Designing a nanobody against a relaxase domain

The surface covered by this nanobody lay on a relaxase/mobilization nuclease domain-containing protein from Eubacteriales. It consisted mainly of a helix bearing aromatic and polar side chains, together with the neighbouring strand at the target's N-terminus. All structures and outcomes here were computed rather than measured, with each substitution judged by how a model rated the predicted interface.

Target sequence: MAVNKTINKRTNTHGAMRNCIEYVLRQDKTSELLTYVTGPYCHNEINYDLVYRTFLEEKKMWNKDTGRMYAHNIISWHKDEQITPEQAFEFGKEFAENWFSGFQTLVAVHKDKDHIHCHLVTNSVSYEDGRK

Starting nanobody: QVQLQESGGGSVQPGGSLTLSCAASGYTEEKGMAGWFRQAPGKENEGVAAISASGGLATYADSVKGRFTISRDNAKDTVYLRMNSLKPEDTAIYYCASRARNRVTGRTSTYWGQGTQVTVSS

Predicted complex (target, then binder):
Amino acid sequence: MAVNKTINKRTNTHGAMRNCIEYVLRQDKTSELLTYVTGPYCHNEINYDLVYRTFLEEKKMWNKDTGRMYAHNIISWHKDEQITPEQAFEFGKEFAENWFSGFQTLVAVHKDKDHIHCHLVTNSVSYEDGRK
Amino acid sequence: QVQLQESGGGSVQPGGSLTLSCAASGYTEEKGMAGWFRQAPGKENEGVAAISASGGLATYADSVKGRFTISRDNAKDTVYLRMNSLKPEDTAIYYCASRARNRVTGRTSTYWGQGTQVTVSS
């Protein structure tokens, strides 16, 4: 049974958003990095700077560069659930499209000793209509 | 094209159970992940559970883990949410959402039902 957990931060700033994106994309231990970004951007290349800039550009386009900057969710499977990183990745991509439809979401799978984690970092402003 | 209709809501006492259903019509062979969401008065929309297109994988919000079970019957184009051990905090309007491919445009979109009220109070 997978559990989706929302990570709450006291401050939710541009710097926190940048650091979160960088962390999620810089995991270089134990995994083949499985990454994907929903929405209309980053189709040819996924790196932290490009993802961060597209998040910012969306906020600027809709003039909604205040308040909450992003959301961070983690879906976790215990090692005993017999799921592969690739299966977790496919589920995570579909989950982002379902739960964060219309919002650019970075999806990345990390594996640690006891768990597989699917990280989801979601922009606070929709690329469809600028809603928050 | 795709239309979703929730049913099964109502009022129960704490500790009670309800099963919500979401019947879909107009589906094509390209149905995707489905989910249940809820909105309590004065609160933002919260995802509750999601299930893969095949029904083989599901995830739950931490607040409902162990109490709620999502399932689907693809032969009937219906998604279920079995809710046990209900608490007053579960009081909300529950919405189902499903991804499906629009055959006219070829685009995959998320479709929403109109919602069904669940009230948990003594």

Residues were numbered sequentially along each chain, not by an antibody scheme. Of the binder's three variable loops, CDR1 initially placed M33 against target F91, E94, F95 and N98, CDR2 covered the helix's aromatic residues, and CDR3 reached target E97 and N98. In the binder's framework, F37 rested on target W99, while Y60 made backbone hydrogen bonds with target A2 and N4. Each variant was built from and compared with the baseline, meaning the best design up to that point.

1. L57F + S98K changed a CDR2 leucine that lay against target I83 and F91, and a CDR3 serine with no consistent target contact. The pair was predicted to be severely damaging and was dropped. The model could not place the variant reliably, so there were no new contacts to show which substitution was responsible.

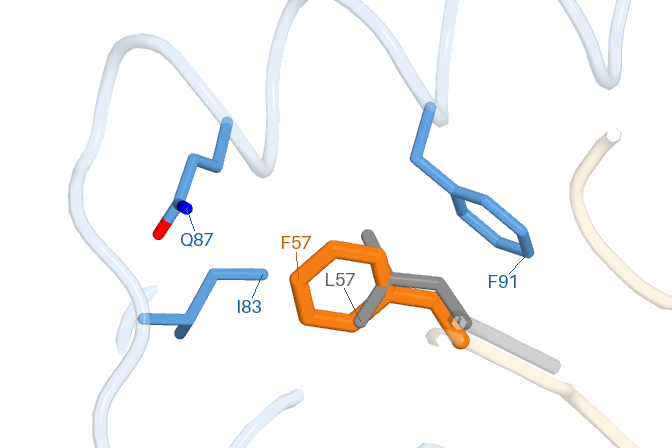
Binder L57F is shown near target I83, Q87 and F91, with the old side chain gray, the new one orange and target residues blue. In every panel, a dashed line is a polar contact in that particular model; the text counts only contacts that most of the models share.

2. G35K + T59I replaced a CDR1 glycine without a stable partner, and a CDR2 threonine that hydrogen-bonded to the backbone of target A2 and touched target A2, F91 and F95. By the model, this variant was far less likely to bind, and the baseline stood. No dependable pose emerged. Isoleucine lacks threonine's hydroxyl and lysine needs far more room than glycine, so either could have been at fault.

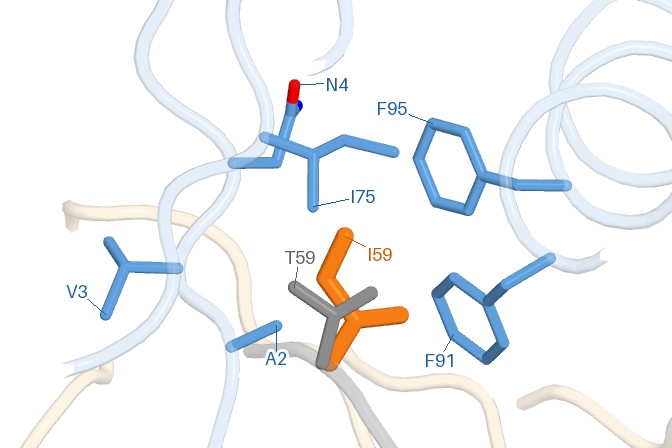
Binder T59I is shown with target A2, V3, N4, I75, F91 and F95.

3. A34L + A58V enlarged two binder alanines: A34 in CDR1 had no lasting target contact, and A58 in CDR2 only grazed target A2 and F91. The prediction was one of heavy damage, and both alanines stayed. The variant's placement was uncertain, and the sparse original contacts did not explain so large a loss.

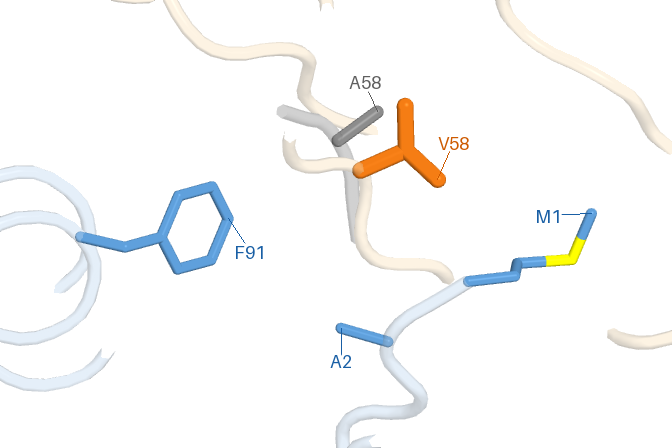
Binder A58V appears beside target M1, A2 and F91.

4. In A50R + A97V, the first alanine, in CDR2, had sat against target F95 and W99, while the second, in CDR3, had no regular partner. Binding became much less likely in the model, and the pair was discarded. No trustworthy complex was obtained. A long, charged arginine plausibly fitted poorly where a methyl group had met aromatic rings, although its effect was not isolated.

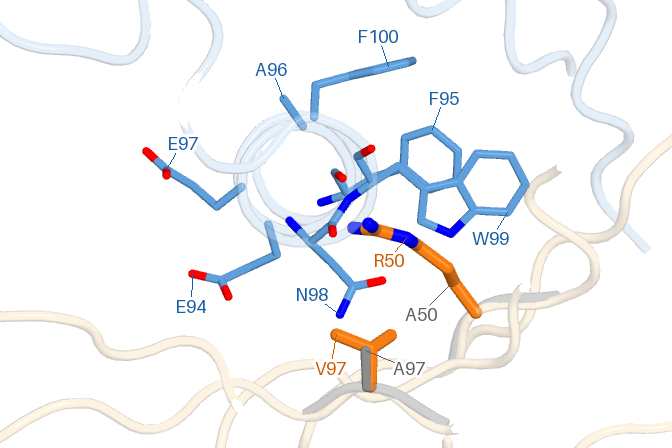
Binder A50R + A97V is shown against target residues E94 through F100, with the two designs superposed.

5. R99E reversed the charge of a CDR3 arginine that hydrogen-bonded to the backbone of target E97 and leaned on target N98. It was predicted to be damaging and was not kept. The model found no convincing pose. Glutamate could not donate the arginine's hydrogen bond, and it may also have been repelled by target E94 and E97.

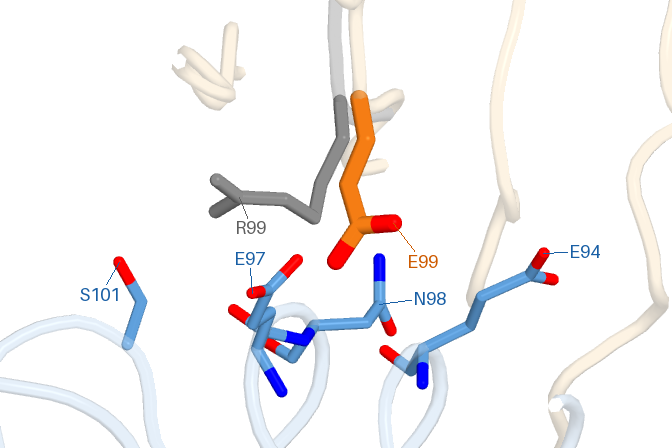
Binder R99E is drawn with target E94, E97, N98 and S101.

6. R99L put leucine in place of the same arginine, with its bond to target E97 and its contact with target N98. This substitution was predicted to be advantageous and entered the baseline. The leucine lay against target N98 and W99. Elsewhere, binder R107 gained a salt bridge to target E128, and binder A50 lost contact with target F95. Nonpolar packing at this end of the helix probably outweighed the lost hydrogen bond.

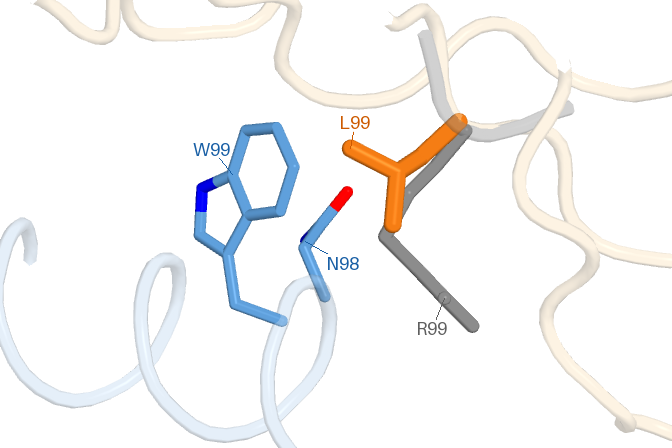
Binder R99L is shown beside target N98 and W99, with the two designs superposed.

7. S52G + R107T altered a CDR2 serine resting on target F91, and the CDR3 arginine that paired with target E128 while lying near the like charge of target R131. The model rated the variant far less likely to bind, so it was set aside. Glycine only brushed target F91 and E94, and threonine made no persistent contact. Lost packing, a more flexible CDR2 and the missing salt bridge could each have contributed.

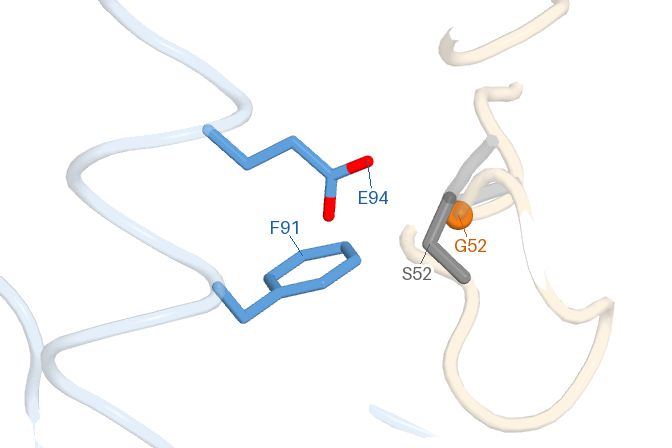
Binder S52G appears with target F91 and E94.

8. S52D + L99V changed the binder serine on target F91 and the binder leucine on target N98 and W99. The pair was predicted to be tolerated, with about the same standing as the baseline, which was retained. Both new side chains kept those contacts. The aspartate came near the like charge of target E94, and binder T108 gained a hydrogen bond to target S101. Broadly similar sizes probably preserved the fit, though opposing effects may have cancelled.

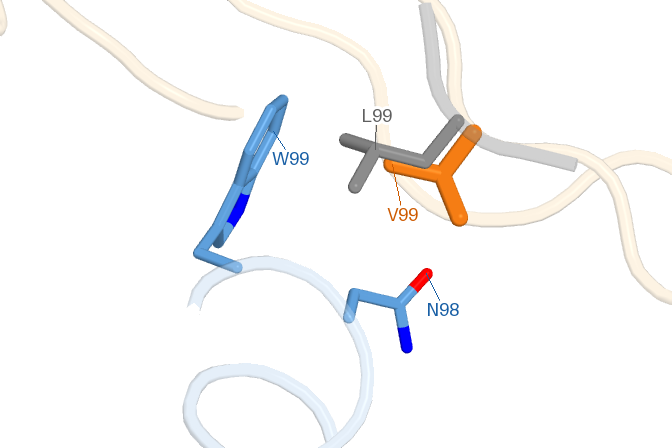
Binder L99V is drawn next to target N98 and W99.

9. L57I + A97K exchanged the CDR2 leucine touching target I83 and F91, and a CDR3 alanine that by now touched target W99. The variant was more likely to bind, by the model, and both substitutions were carried forward. Isoleucine met target W77 and F91, while lysine lay along target N98 and hydrogen-bonded to its backbone and to target S101. Among other shifts, binder A50 regained target F95, binder M33 lost target W99, and a backbone hydrogen bond to target E94 passed from binder A53 to M33. Lysine's amino group plausibly suited the oxygen atoms at the helix end, but the credit belonged to the pair.

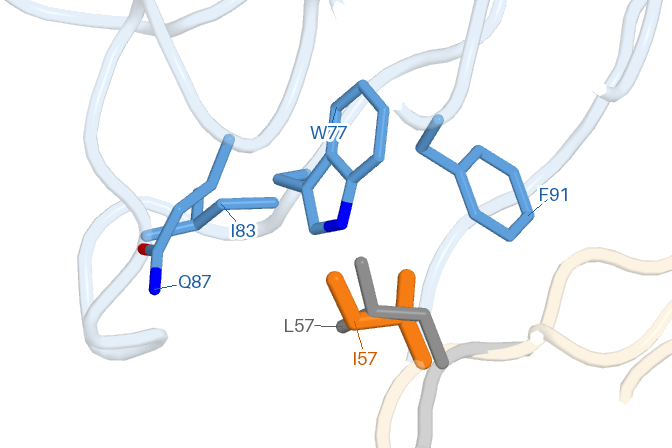
Binder L57I is shown among target W77, I83, Q87 and F91.

10. G35S + A50T added hydroxyls at a binder glycine that just reached target N98 and at the binder alanine on target F95 and W99. Together they were predicted to be strongly damaging, and neither was adopted. Yet serine hydrogen-bonded to target N98 and W99, and threonine bonded to target W99 while still touching F95. These bonds may not have repaid the cost of crowding the interface and stripping water from polar groups.

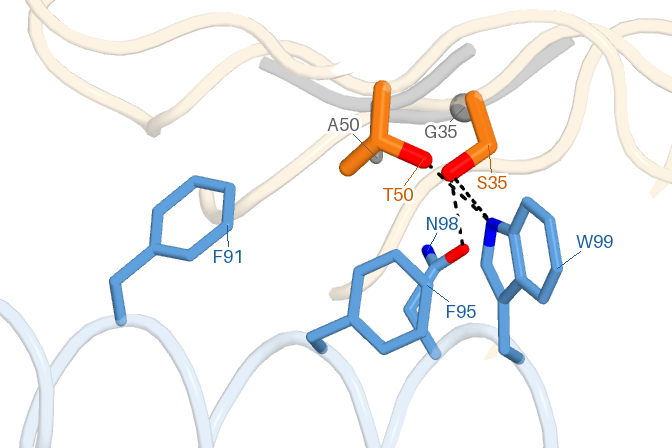
Binder G35S + A50T is drawn with target F91, F95, N98 and W99.

11. S52G + K97R replaced the binder serine on target F91 and the binder lysine that contacted target N98 and hydrogen-bonded to N98 and S101. Modelled binding became far less likely, leaving the baseline unchanged. Arginine kept the hydrogen bonds but not the packing, and glycine scarcely reached target F91. Binder R101 gained a salt bridge to target E94, while binder M33 lost its bond to that residue and binder D62 left target V3. Both variants containing S52G had fared badly, which cast suspicion on the glycine without isolating it.

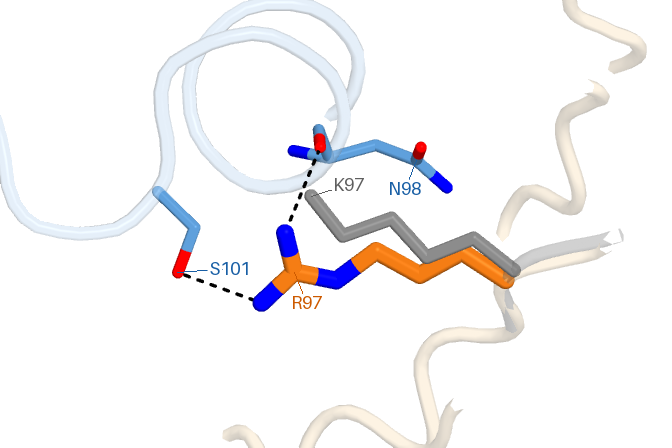
Binder K97R appears beside target N98 and S101.

12. A50D alone changed the CDR2 alanine that lay on target F95 and W99. It was predicted to be highly damaging, and alanine remained. The variant could not be positioned with confidence. Burying a carboxylate against aromatic rings was the likely cost, and the arginine and threonine variants were also consistent with a tight, nonpolar site.

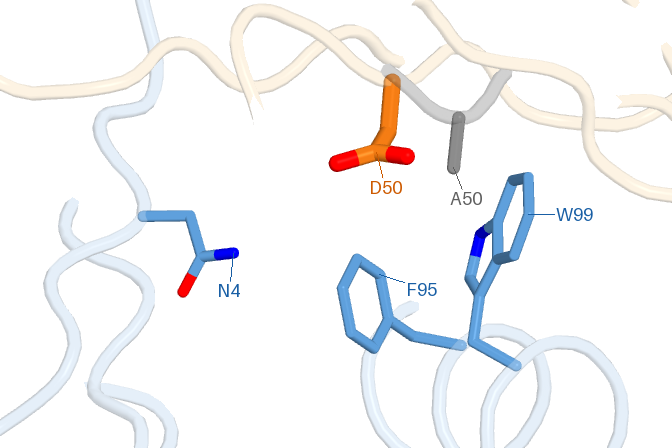
Binder A50D is shown with target N4, F95 and W99.

13. G35H + I57W introduced rings at the binder glycine that grazed target N98 and the binder isoleucine on target W77 and F91. The model made this variant much less likely to bind, and it was rejected. It had no reliable pose. Crowding was plausible at either position, since every replacement of binder G35 and both aromatics at binder position 57 accompanied large losses, though always with a second substitution.

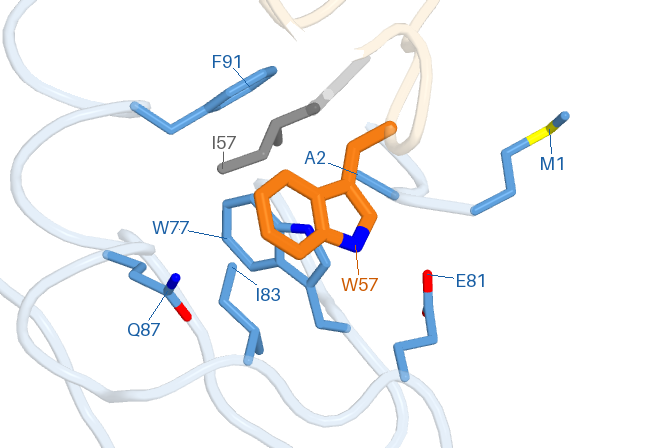
Binder I57W is drawn with nearby target residues, including W77, I83, Q87 and F91.

14. T108I + T110N changed two CDR3 threonines that made only glancing contact with target E97 and S101, respectively. Predicted to be advantageous, the pair joined the baseline. Isoleucine rested against target E97, and asparagine hydrogen-bonded to that residue's backbone and to target N98. Binder R101 gained a salt bridge to target E94, while target N98 lost its bond to the backbone of binder M33 and its packing with binder K97. Closer engagement of the helix by CDR3 probably explained the gain, though the two contributions could not be separated.

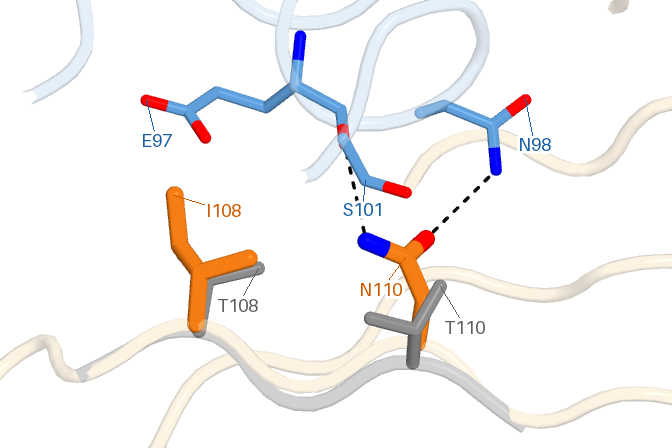
Binder T108I + T110N appears with target E97, N98 and S101.

15. S52W placed tryptophan where the CDR2 serine had touched target F91. This was predicted to be very damaging, so serine was kept. The tryptophan reached target Q87 as well as F91, and contacts alone did not account for the loss. Because the compact aspartate had been tolerated here, bulk was the likelier problem.

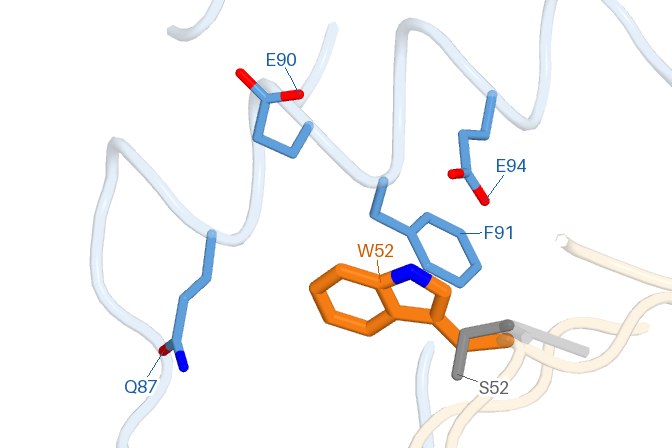
Binder S52W is shown near target Q87, E90, F91 and E94.

16. T59M + L99Y replaced the binder threonine that now hydrogen-bonded to the backbones of target A2 and N4 and touched target A2, F91 and F95, along with the binder leucine now on target E97 and N98. By the model, binding was far less likely, and the baseline held. Methionine spread onto target V3, N4, I75 and W99 as well, but lost the hydrogen bonds. Tyrosine lay on target E94 and E97, and the salt bridge from binder R101 to target E94 disappeared. Wider packing apparently failed to replace these polar interactions, although either substitution could have driven the result.

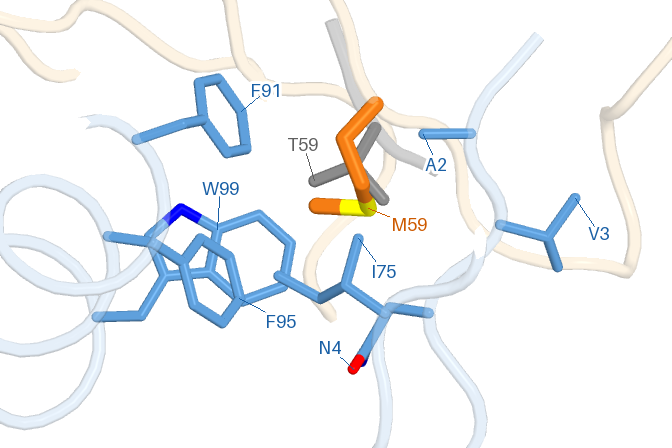
Binder T59M is drawn with target A2, V3, N4, I75, F91, F95 and W99.

The best design overall carried L57I + A97K + R99L + T108I + T110N. Its interface was predicted with confidence, and by the model it was far more likely to bind than the starting nanobody.

Final nanobody: QVQLQESGGGSVQPGGSLTLSCAASGYTEEKGMAGWFRQAPGKENEGVAAISASGGIATYADSVKGRFTISRDNAKDTVYLRMNSLKPEDTAIYYCKSLARNRVTGRISNYWGQGTQVTVSS

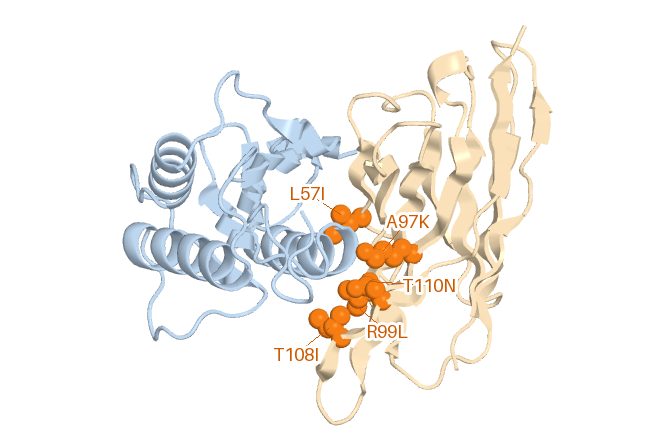
The whole final complex is shown with the target pale blue, the binder pale orange and the side chains that differ from the start as orange spheres.

The predictions favored compact side chains over the aromatic patch of target F91, F95 and W99. Alongside binder M33 and F37, which were never varied, this meant alanine at binder position 50, a small residue such as serine at 52 and an aliphatic one at 57. Along the target's N-terminal strand, the favored designs kept the hydrogen bonds of binder T59 and the Y60 backbone.

Around target E97, N98 and S101, the predictions favored a CDR3 that mixed aliphatic packing, from binder L99 and I108, with hydrogen-bond donors, binder K97 and N110. Binder R101 added a salt bridge to target E94. Among the retained substitutions, only R99L was shown to help on its own.

The clearest things to avoid in the binder, by the model, were aspartate at 50, tryptophan at 52 and glutamate at 99. Paired substitutions argued less directly against enlarging G35 or A50, glycine at 52, aromatics at 57 or 99, and loss of the T59 hydroxyl. Added contacts accompanied predicted gains around the helix end, whereas extra bulk over the aromatic patch repeatedly accompanied losses.